# An antibody Fv against a Coriobacteriia protein

The target is the large polyvalent protein-associated domain-containing protein from Coriobacteriia.

Target sequence: MRHFFMEIDGMTVTYGDIVKGRLCDTVPYYVERDDGEGDFDFAQGSLPTCTPAKSKGFAESELWDIESFMRDNMHNIYDQIRGEGAWA

Starting Fv, numbered sequentially along each chain: VH: EVQLVQSGAEVKKPGESLKISCKGSGYTFTSYLIGWVRQMPGKGLEWMGYIVPKTSSTRYSEKFKVQVTISADKSISTAYLQWSSLKASDTAMYYCARQGGGYYSIGYLAVWGQGTLVTVSS VL: DIVMTQTPLSLSVTPGQPASISCRSSQSLVFAGEDSDLHWYLQKPGQSPQLLIYEVSNRASGVPDRFSGSGSGTDFTLKISRVEAEDVGVYYCMQSFQLRYTFGQGTKVEIK

Predicted starting complex, target first:
């Protein structure tokens, strides 16, 4: 199940269910943006690593911005998963 | 218990504006996305787009991106679908639907409105 | 956009007999090793669509166990083990793998 997190700068940020691991739990994330040509750009990766693992259409600087955004918002996403999130 | 109640049928002429509504009840309106689906006479279902009621963020399918506006008034738990200038080709049944699952889940359309028939003719 | 293709587009079924509807996507719906972004709806004559099967194989509340869904990747199936008169209508698959959801063309099920 994927969940909506935020719309920012034309990008829609979503995240998946927590994935239990032996060493740590991870949360997949997916960023999607309309490319203006009838298709879309995307980036996907996992928390807590945050670095996009796969992408199409985003410039290198935009991928750095996505990583930074995910790092800054990782705690908020975990809170939303736990049912504690009430931020705007 | 969970319900989406849509505004009544509309008969319009080309060039007129129109705003149809979808009122949600029995749940926390701002916790779920509301989508719109078109069904042209005798045709299948077409996804139009959604709104996030809490933030008013919207996303449209490419076909509808410039043809309609999706909005919401969270103070009255109501989503809207709006045309600035109707065309005869806008004649269709329009459904609103709430997404299922938990808080802000994306995926399946669990609760559907009864539909609003819009007829546009000269 | 992801194209969803249903086959057949029409079925005429003797009551009590099984029915099977195929839905194929133009690209894989696997996300993070799972297929969960394929859903089925039924629109009975004169009614709104209703959720039938969500996330490939889960029956919605109140849906009889004669309905089952299966599949993975690009290939998904809805089965009705014994068709009843109340099962007539148009069945749609829908993908939610991308935020621009798309429906199949629909499969009309009628009783002979």
């Amino acid at each position: 199940m994927r969940h909506f997190f935020m719309e920012i700068d034309g990008m829609t940020v979503t995240y998946g269910d927590i994935v239990k691991g032996r060493l740590c739990d991870t949360v997949p994330y997916y960023v999607e943006r309309d490319d203006g040509e009838g298709d879309f750009d995307f980036a996907q990766g996992s928390l807590p690593t945050c670095t996009p693992a796969k992408s199409k259409g985003f410039a290198e600087s935009e991928l750095w911005d996505i990583e930074s955004f995910m790092r800054d918002n990782m705690h908020n996403i975990y809170d939303q998963i736990r049912g504690e999130g009430a931020w705007a | 218990e969970v319900q989406l109640v849509q505004s009544g049928a509309e008969v319009k002429k080309p060039g007129e504006s129109l705003k149809i509504s979808c009122k949600g009840s029995g749940y926390t309106f701002t916790s779920y996305l509301i989508g719109w689906v078109r069904q042209m006479p005798g045709k299948g279902l077409e996804w139009m787009g959604y709104i996030v009621p809490k933030t008013s963020s919207t996303r449209y399918s490419e076909k509808f991106k410039v043809q309609v506006t999706i909005s919401a008034d969270k103070s009255i738990s109501t989503a809207y679908l709006q045309w600035s200038s109707l065309k005869a080709s806008d004649t269709a049944m329009y459904y609103c639907a709430r997404q299922g699952g938990g808080y802000y889940s994306i995926g399946y359309l669990a609760v559907w409105g009864q539909g609003t028939l819009v007829t546009v003719s000269s | 956009d992801i194209v969803m293709t249903q086959t057949p587009l029409s079925l005429s079924v003797t009551p009590g007999q099984p029915a099977s509807i195929s839905c194929r996507s133009s690209q894989s719906l696997v996300f993070a090793g799972e297929d969960s972004d394929l859903h089925w709806y039924l629109q009975k004559p004169g009614q709104s669509p209703q959720l039938l099967i969500y996330e490939v194989s889960n029956r919605a509340s109140g849906v009889p166990d004669r309905f089952s869904g299966s599949g993975s990747g690009t290939d998904f199936t809805l089965k009705i083990s014994r068709v009843e008169a109340e099962d007539v209508g148009v069945y749609y698959c829908m993908q939610s793998f991308q935020l621009r959801y798309t429906f199949g063309q629909g499969t009309k099920v009628e009783i002979k």

All structures and binding outcomes here are computed predictions rather than measurements.

## The heavy-chain loops and CDR-L3

The first trial makes VH R59->H/I106->V, and predicted binding holds about steady. In CDR-H2, VH R59 forms a salt bridge with target E32, whereas histidine only grazes target E7, T12 and D34. In CDR-H3, valine keeps the isoleucine's backbone hydrogen bond and packing with target R2 but lets go of H3, F4 and T14. The contacts do not explain why these losses cost so little. The starting design remains the reference, the best so far.

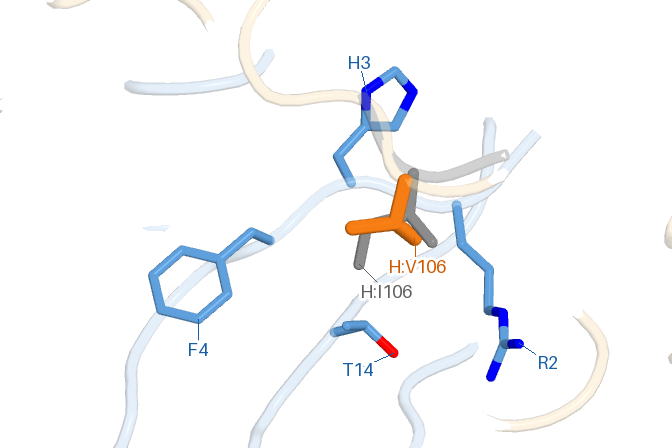
VH I106->V, with the old side chain gray, the new one orange, and target R2, H3, F4 and T14 blue. Each close-up shows one of several predicted models, with close polar atoms joined by dashes; the text follows the consensus of the predictions, so the two can differ.

In the model, VH Y104->R appears to weaken binding. This CDR-H3 residue still pairs its backbone with target F4, but the tyrosine's packing against F4 is gone, as is the backbone hydrogen bond from VH Y103 to target H3. An aromatic ring probably suits the phenylalanine better than a charged side chain does.

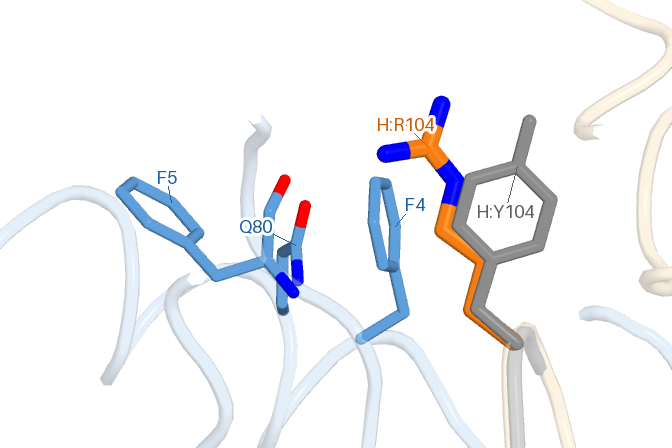
VH Y104->R beside target F4, F5 and Q80.

The predicted effect of VL L99->N is strongly negative. The CDR-L3 leucine lies against target strand residues T12, T14 and E32, and with asparagine the complex cannot be placed reliably. Although these target residues are polar, their methyl and methylene groups probably make a shelf for a hydrophobic side chain.

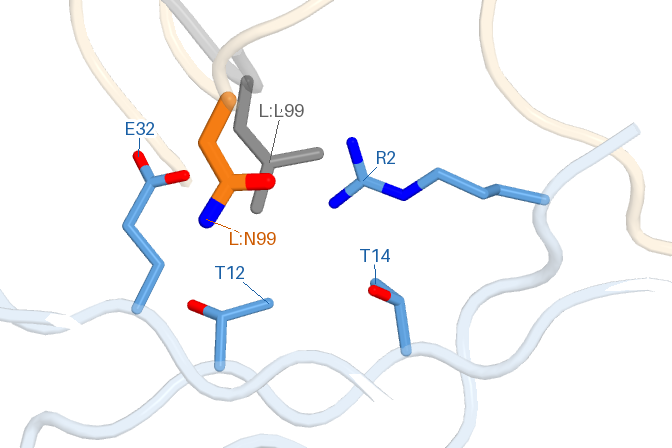
VL L99->N laid onto the reference pose, with target R2, T12, T14 and E32.

For VH R59->I/S105->N, computed affinity is far lower than for the reference. The arginine paired with target E32 and the CDR-H3 serine touched target M1; the variant has no dependable pose. Losing the salt bridge is an incomplete explanation, since the histidine variant tolerated that, and neither mutation can be blamed separately.

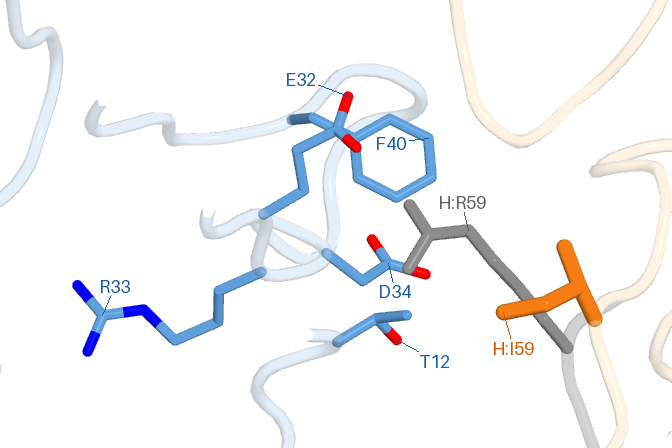
VH R59->I near target T12, E32 and D34.

The Fv carrying VL L99->I roughly matches the reference in predicted binding. Isoleucine keeps target T12 and E32, loses T14 and adds a backbone hydrogen bond to E32, while VH R59 stops packing against that glutamate. Another aliphatic residue seems acceptable here, but the reference keeps leucine.

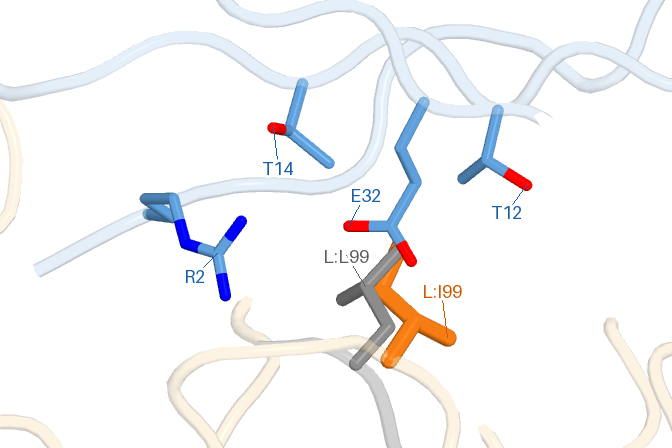
VL L99->I among target R2, T12, T14 and E32.

## The first CDR of each chain

Introduce VL F31->Y and you get no clear shift in modelled binding. Both rings rest on target P28 and Y30. Tyrosine gives up target R2 for Q44 and a hydrogen bond to the G45 backbone, and VH R59 again loses its packing with target E32. The gains and losses may simply cancel, and phenylalanine stays.

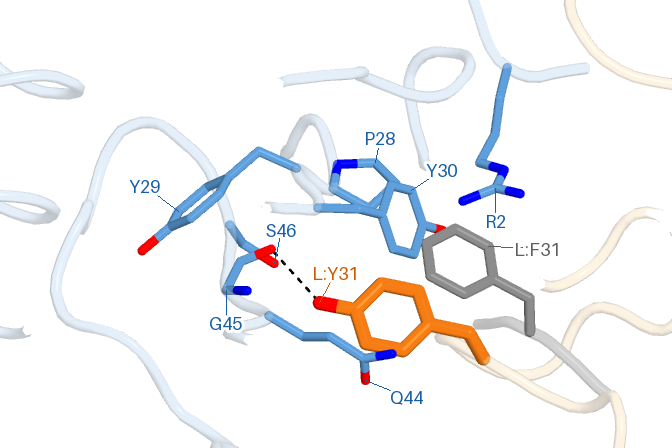
VL F31->Y with target R2, P28, Y30, Q44 and G45.

The computed verdict on VH S31->N is improved binding. Neither serine nor asparagine makes a persistent target contact from this CDR-H1 position, so the contacts leave the gain unexplained. This variant becomes the reference.

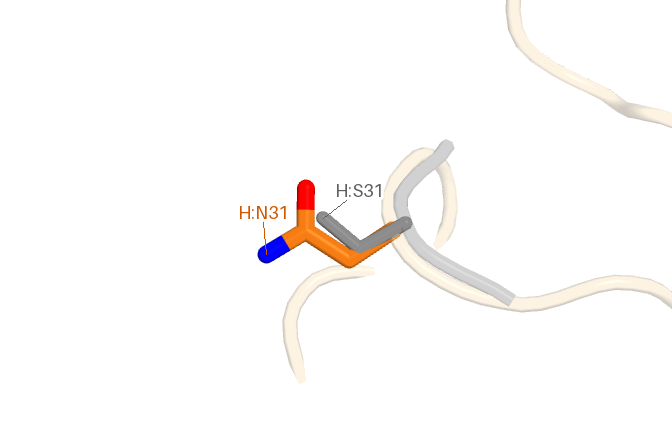
VH S31->N, with no target residue close enough to draw.

## Around the target's N-terminus and strands

As modelled, VH S105->M leaves the Fv better at binding. Serine touched target M1 and hydrogen-bonded to H3; methionine packs against both, although VH Y103 loses its backbone hydrogen bond to target H3. The longer, flexible nonpolar side chain plausibly covers enough of the N-terminus to outweigh the lost polar contacts. The mutation is carried forward.

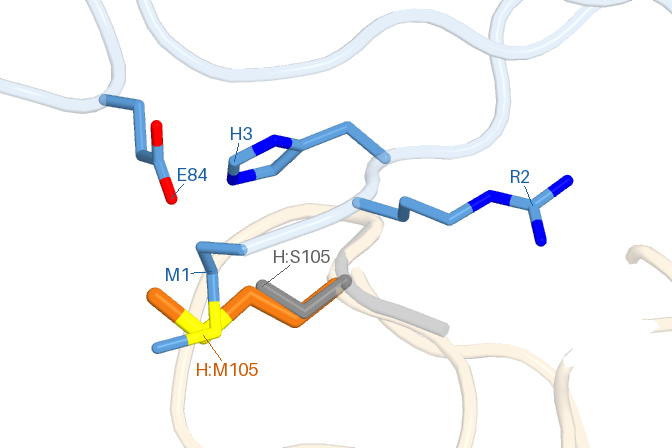
VH S105->M beside target M1, R2, H3 and E84.

The effect of VH M105->Y/I106->W on predicted binding is severely negative. The original pair covered target M1 through F4 and T14, with a backbone hydrogen bond to R2, and the variant finds no convincing placement. Two large rings may crowd this closely fitted part of CDR-H3, though the trial cannot separate their effects.

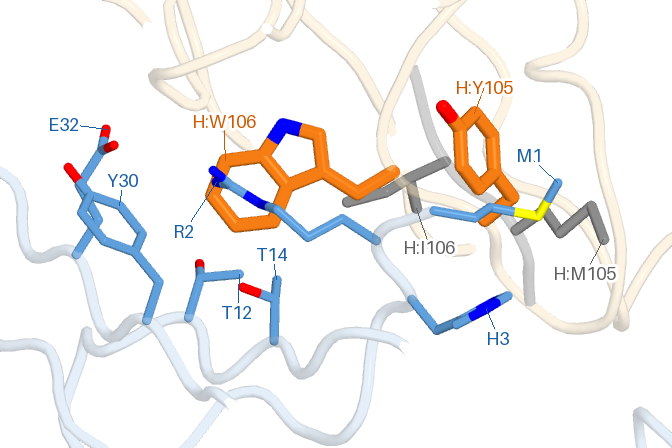
VH M105->Y/I106->W with target M1, R2, H3 and T14.

With VH Y50->K/S57->Y, expected affinity falls far below the reference. In CDR-H2, VH Y50 only brushed target F4, E7 and T12, while VH S57 sat against E7. No reliable complex emerges. A poorly accommodated charge, excess bulk beside target E7, or both could be responsible.

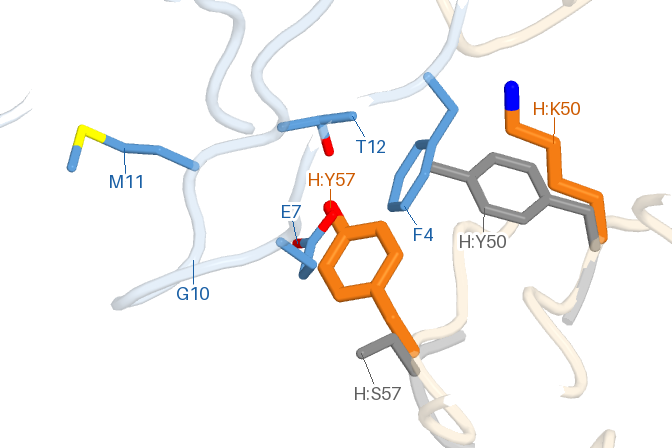
VH Y50->K/S57->Y laid onto the reference pose, near target F4, E7 and T12.

The Fv carrying VL R100->Y is predicted to underperform the reference by a wide margin. This CDR-L3 arginine made a salt bridge with target D34 and a hydrogen bond to the G38 backbone. With tyrosine the pose is uncertain, which suggests that the aspartate and adjoining loop favor a positively charged hydrogen-bond donor.

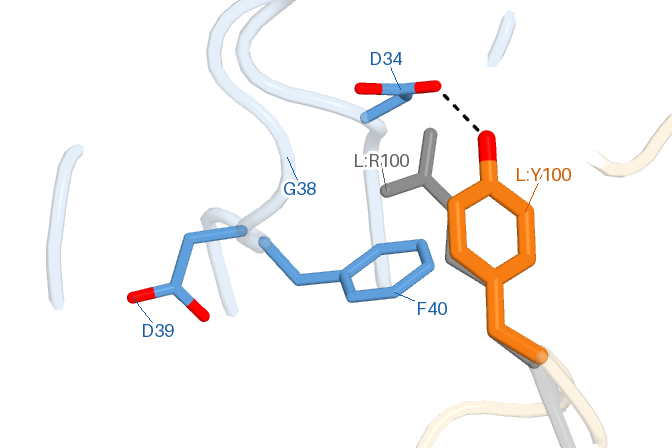
VL R100->Y beside target D34, G38, D39 and F40.

Make VH Y50->E/Y103->L and modelled binding declines. Glutamate loses even the light contacts of VH Y50, and leucine meets target E84 where VH Y103 lay against the helical residues Q80 and W87. VH S57 gains a hydrogen bond to target E7 and VH R59 reaches T12, but target D34 loses its salt bridge to VH R59 and its packing with VL R100. Either added negative charge near an acidic surface or lost aromatic packing could account for the decline.

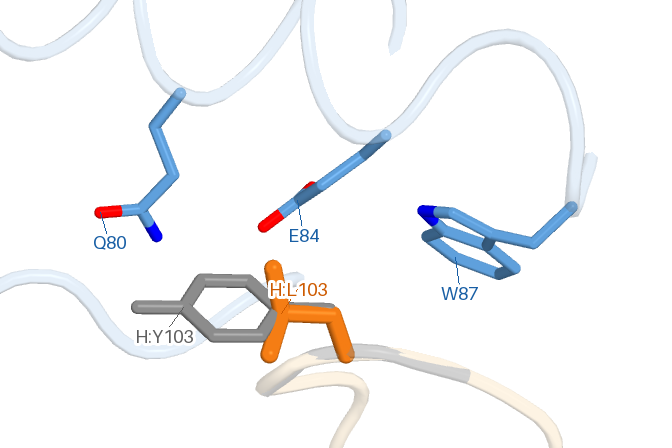
VH Y103->L with target Q80, E84 and W87.

## The surroundings of target F4 and R2

For VH L33->M, the verdict is worse predicted binding. The CDR-H1 leucine packs against target F4, which methionine only skims. VH I106 also loses F4, and VL D37 loses its salt bridge to target R2. Both side chains are hydrophobic, so leucine's branched shape is probably what matters.

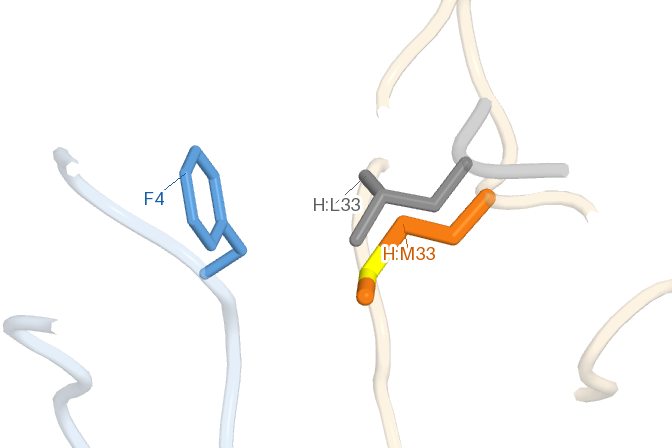
VH L33->M next to target F4.

In the model, VH V52->W makes the Fv much worse at binding. Like valine, tryptophan contacts target F4 from CDR-H2, but VH L33 no longer does. VH R59 switches its salt bridge from target D34 to E7, VH K65 picks up D34, and VH Y104 replaces VH Y103 against target Q80. The large ring seems to fit only by disturbing its neighbors.

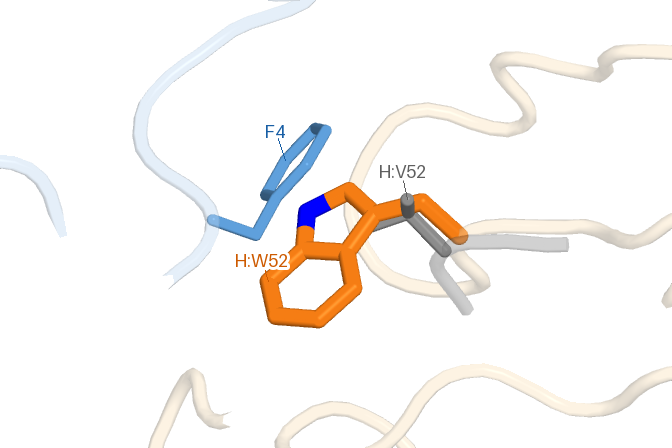
VH V52->W next to target F4.

The computed effect of VH Y50->F/VL D37->R is strongly negative. One mutation removes a hydroxyl from a ring in slight contact with target F4, E7 and T12. The other reverses the CDR-L1 charge that paired with target R2. Repulsion between arginines is a plausible cause, but there is no trustworthy pose and neither mutation is tested alone.

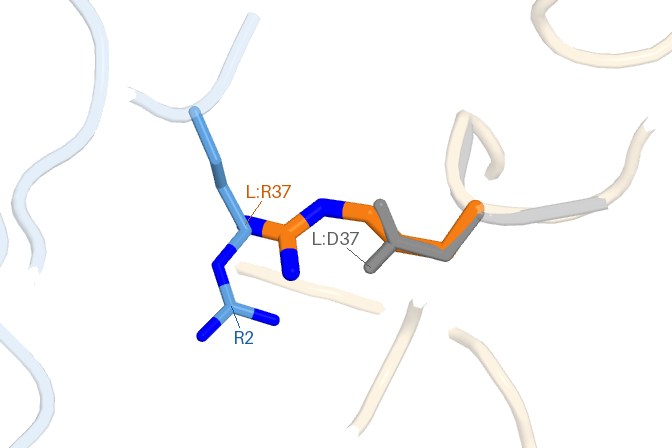
VL D37->R laid onto the reference pose, with target R2.

The variant VH Y108->F/VL F97->M has higher predicted affinity than the reference. In CDR-H3, phenylalanine reaches target M1, where tyrosine had no lasting contact, and in CDR-L3 methionine preserves the backbone hydrogen bond to target R2. VH Y50 gains a hydrogen bond to target T12, VH K65 a salt bridge to D34, and VL L99 contact with T14, while VL R100 loses packing against D34. Nonpolar cover for target M1 may help, but the credit belongs to the pair, and both enter the reference.

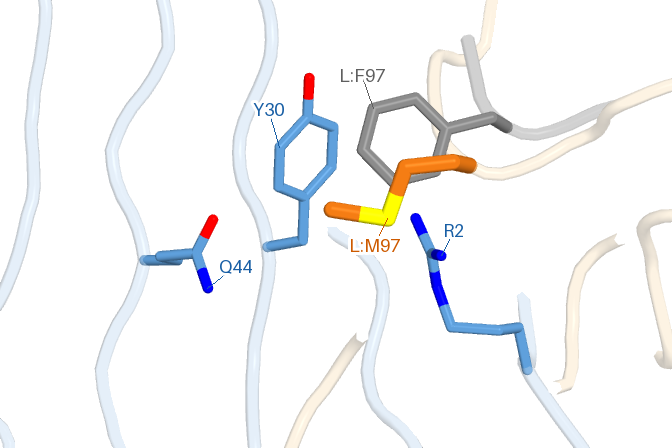
VL F97->M with target R2, Y30 and Q44.

The Fv carrying VH V52->L falls far short of the reference in modelled binding. Leucine still touches target F4, but the pose shifts. VH Y50 and VH S57 move onto F4, giving up the T12 hydrogen bond and E7 contact respectively, and VH R59 trades packing with target E32 for a hydrogen bond to T12. Together with the tryptophan result, this suggests little room for anything larger than valine.

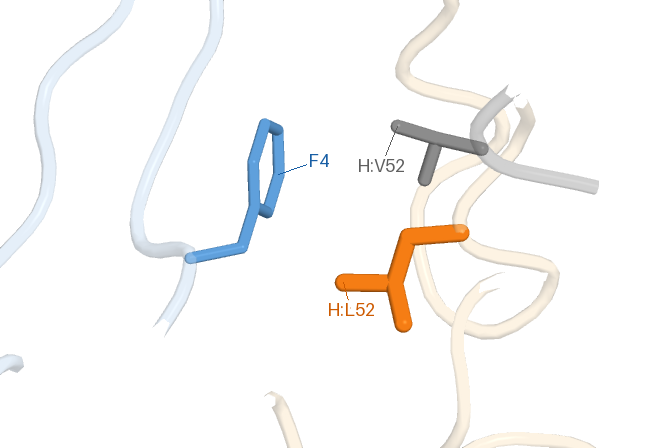
VH V52->L next to target F4.

## CDR-L3 on the strand surface

Introduce VL L99->K and predicted binding drops steeply. In the current reference, leucine rests on target T12, T14, Y30 and E32 and makes a backbone hydrogen bond to E32. Lysine might seem a natural partner for that glutamate, yet it yields no credible pose. With isoleucine tolerated and asparagine also costly, the site appears to need aliphatic packing.

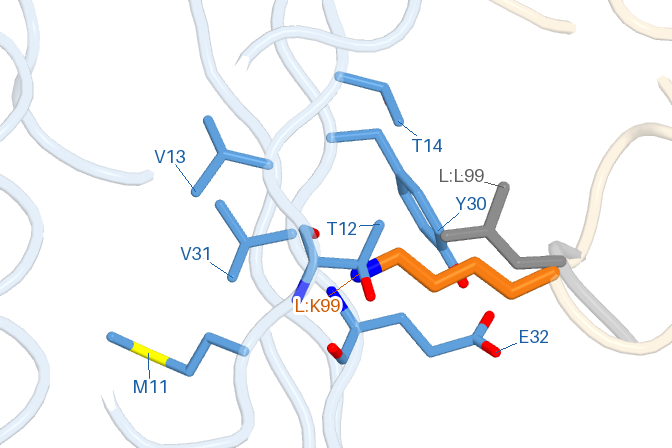
VL L99->K laid onto the reference pose, with target T12, T14, Y30 and E32.

## The whole interface

The best design carries VH S31->N/S105->M/Y108->F and VL F97->M. Its predicted binding is far better than that of the starting Fv, and its interface is modelled with confidence.

Final sequence: VH: EVQLVQSGAEVKKPGESLKISCKGSGYTFTNYLIGWVRQMPGKGLEWMGYIVPKTSSTRYSEKFKVQVTISADKSISTAYLQWSSLKASDTAMYYCARQGGGYYMIGFLAVWGQGTLVTVSS VL: DIVMTQTPLSLSVTPGQPASISCRSSQSLVFAGEDSDLHWYLQKPGQSPQLLIYEVSNRASGVPDRFSGSGSGTDFTLKISRVEAEDVGVYYCMQSMQLRYTFGQGTKVEIK

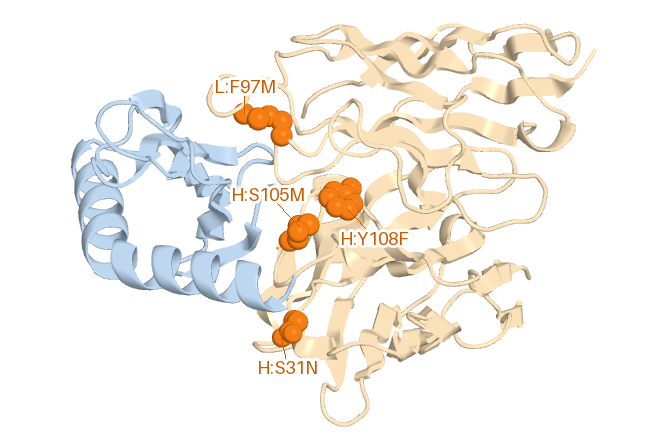
The final complex, with the target pale blue, the binder pale orange and the mutated side chains as orange spheres.

The predictions favor a CDR-H3 that pairs its backbone with target F4 and R2 through VH Y104 and VH I106, with nonpolar side chains over target M1. Methionine at VH 105 helps on its own, whereas VH F108 is supported only together with VL M97. VH N31 is favored without an evident contact.

Around target F4, they favor a close hydrophobic fit: leucine at VH 33, a small valine at VH 52 and an aromatic ring at VH 104. On the strand surface, VL 99 does best as leucine or isoleucine. Complementary charges surround these patches, with VL D37 facing target R2, VL R100 and VH K65 facing D34, and VH R59 spanning E32 and D34.

The predictions argue against enlarging VH 52, putting a polar or charged residue at VL 99, replacing the VH 104 ring with a charge, or exchanging VL R100 for a neutral ring. Less certainly, because the mutations came in pairs, they also disfavor charge at VH 50, a positive residue at VL 37, and bulky aromatics at VH 105 and 106 together.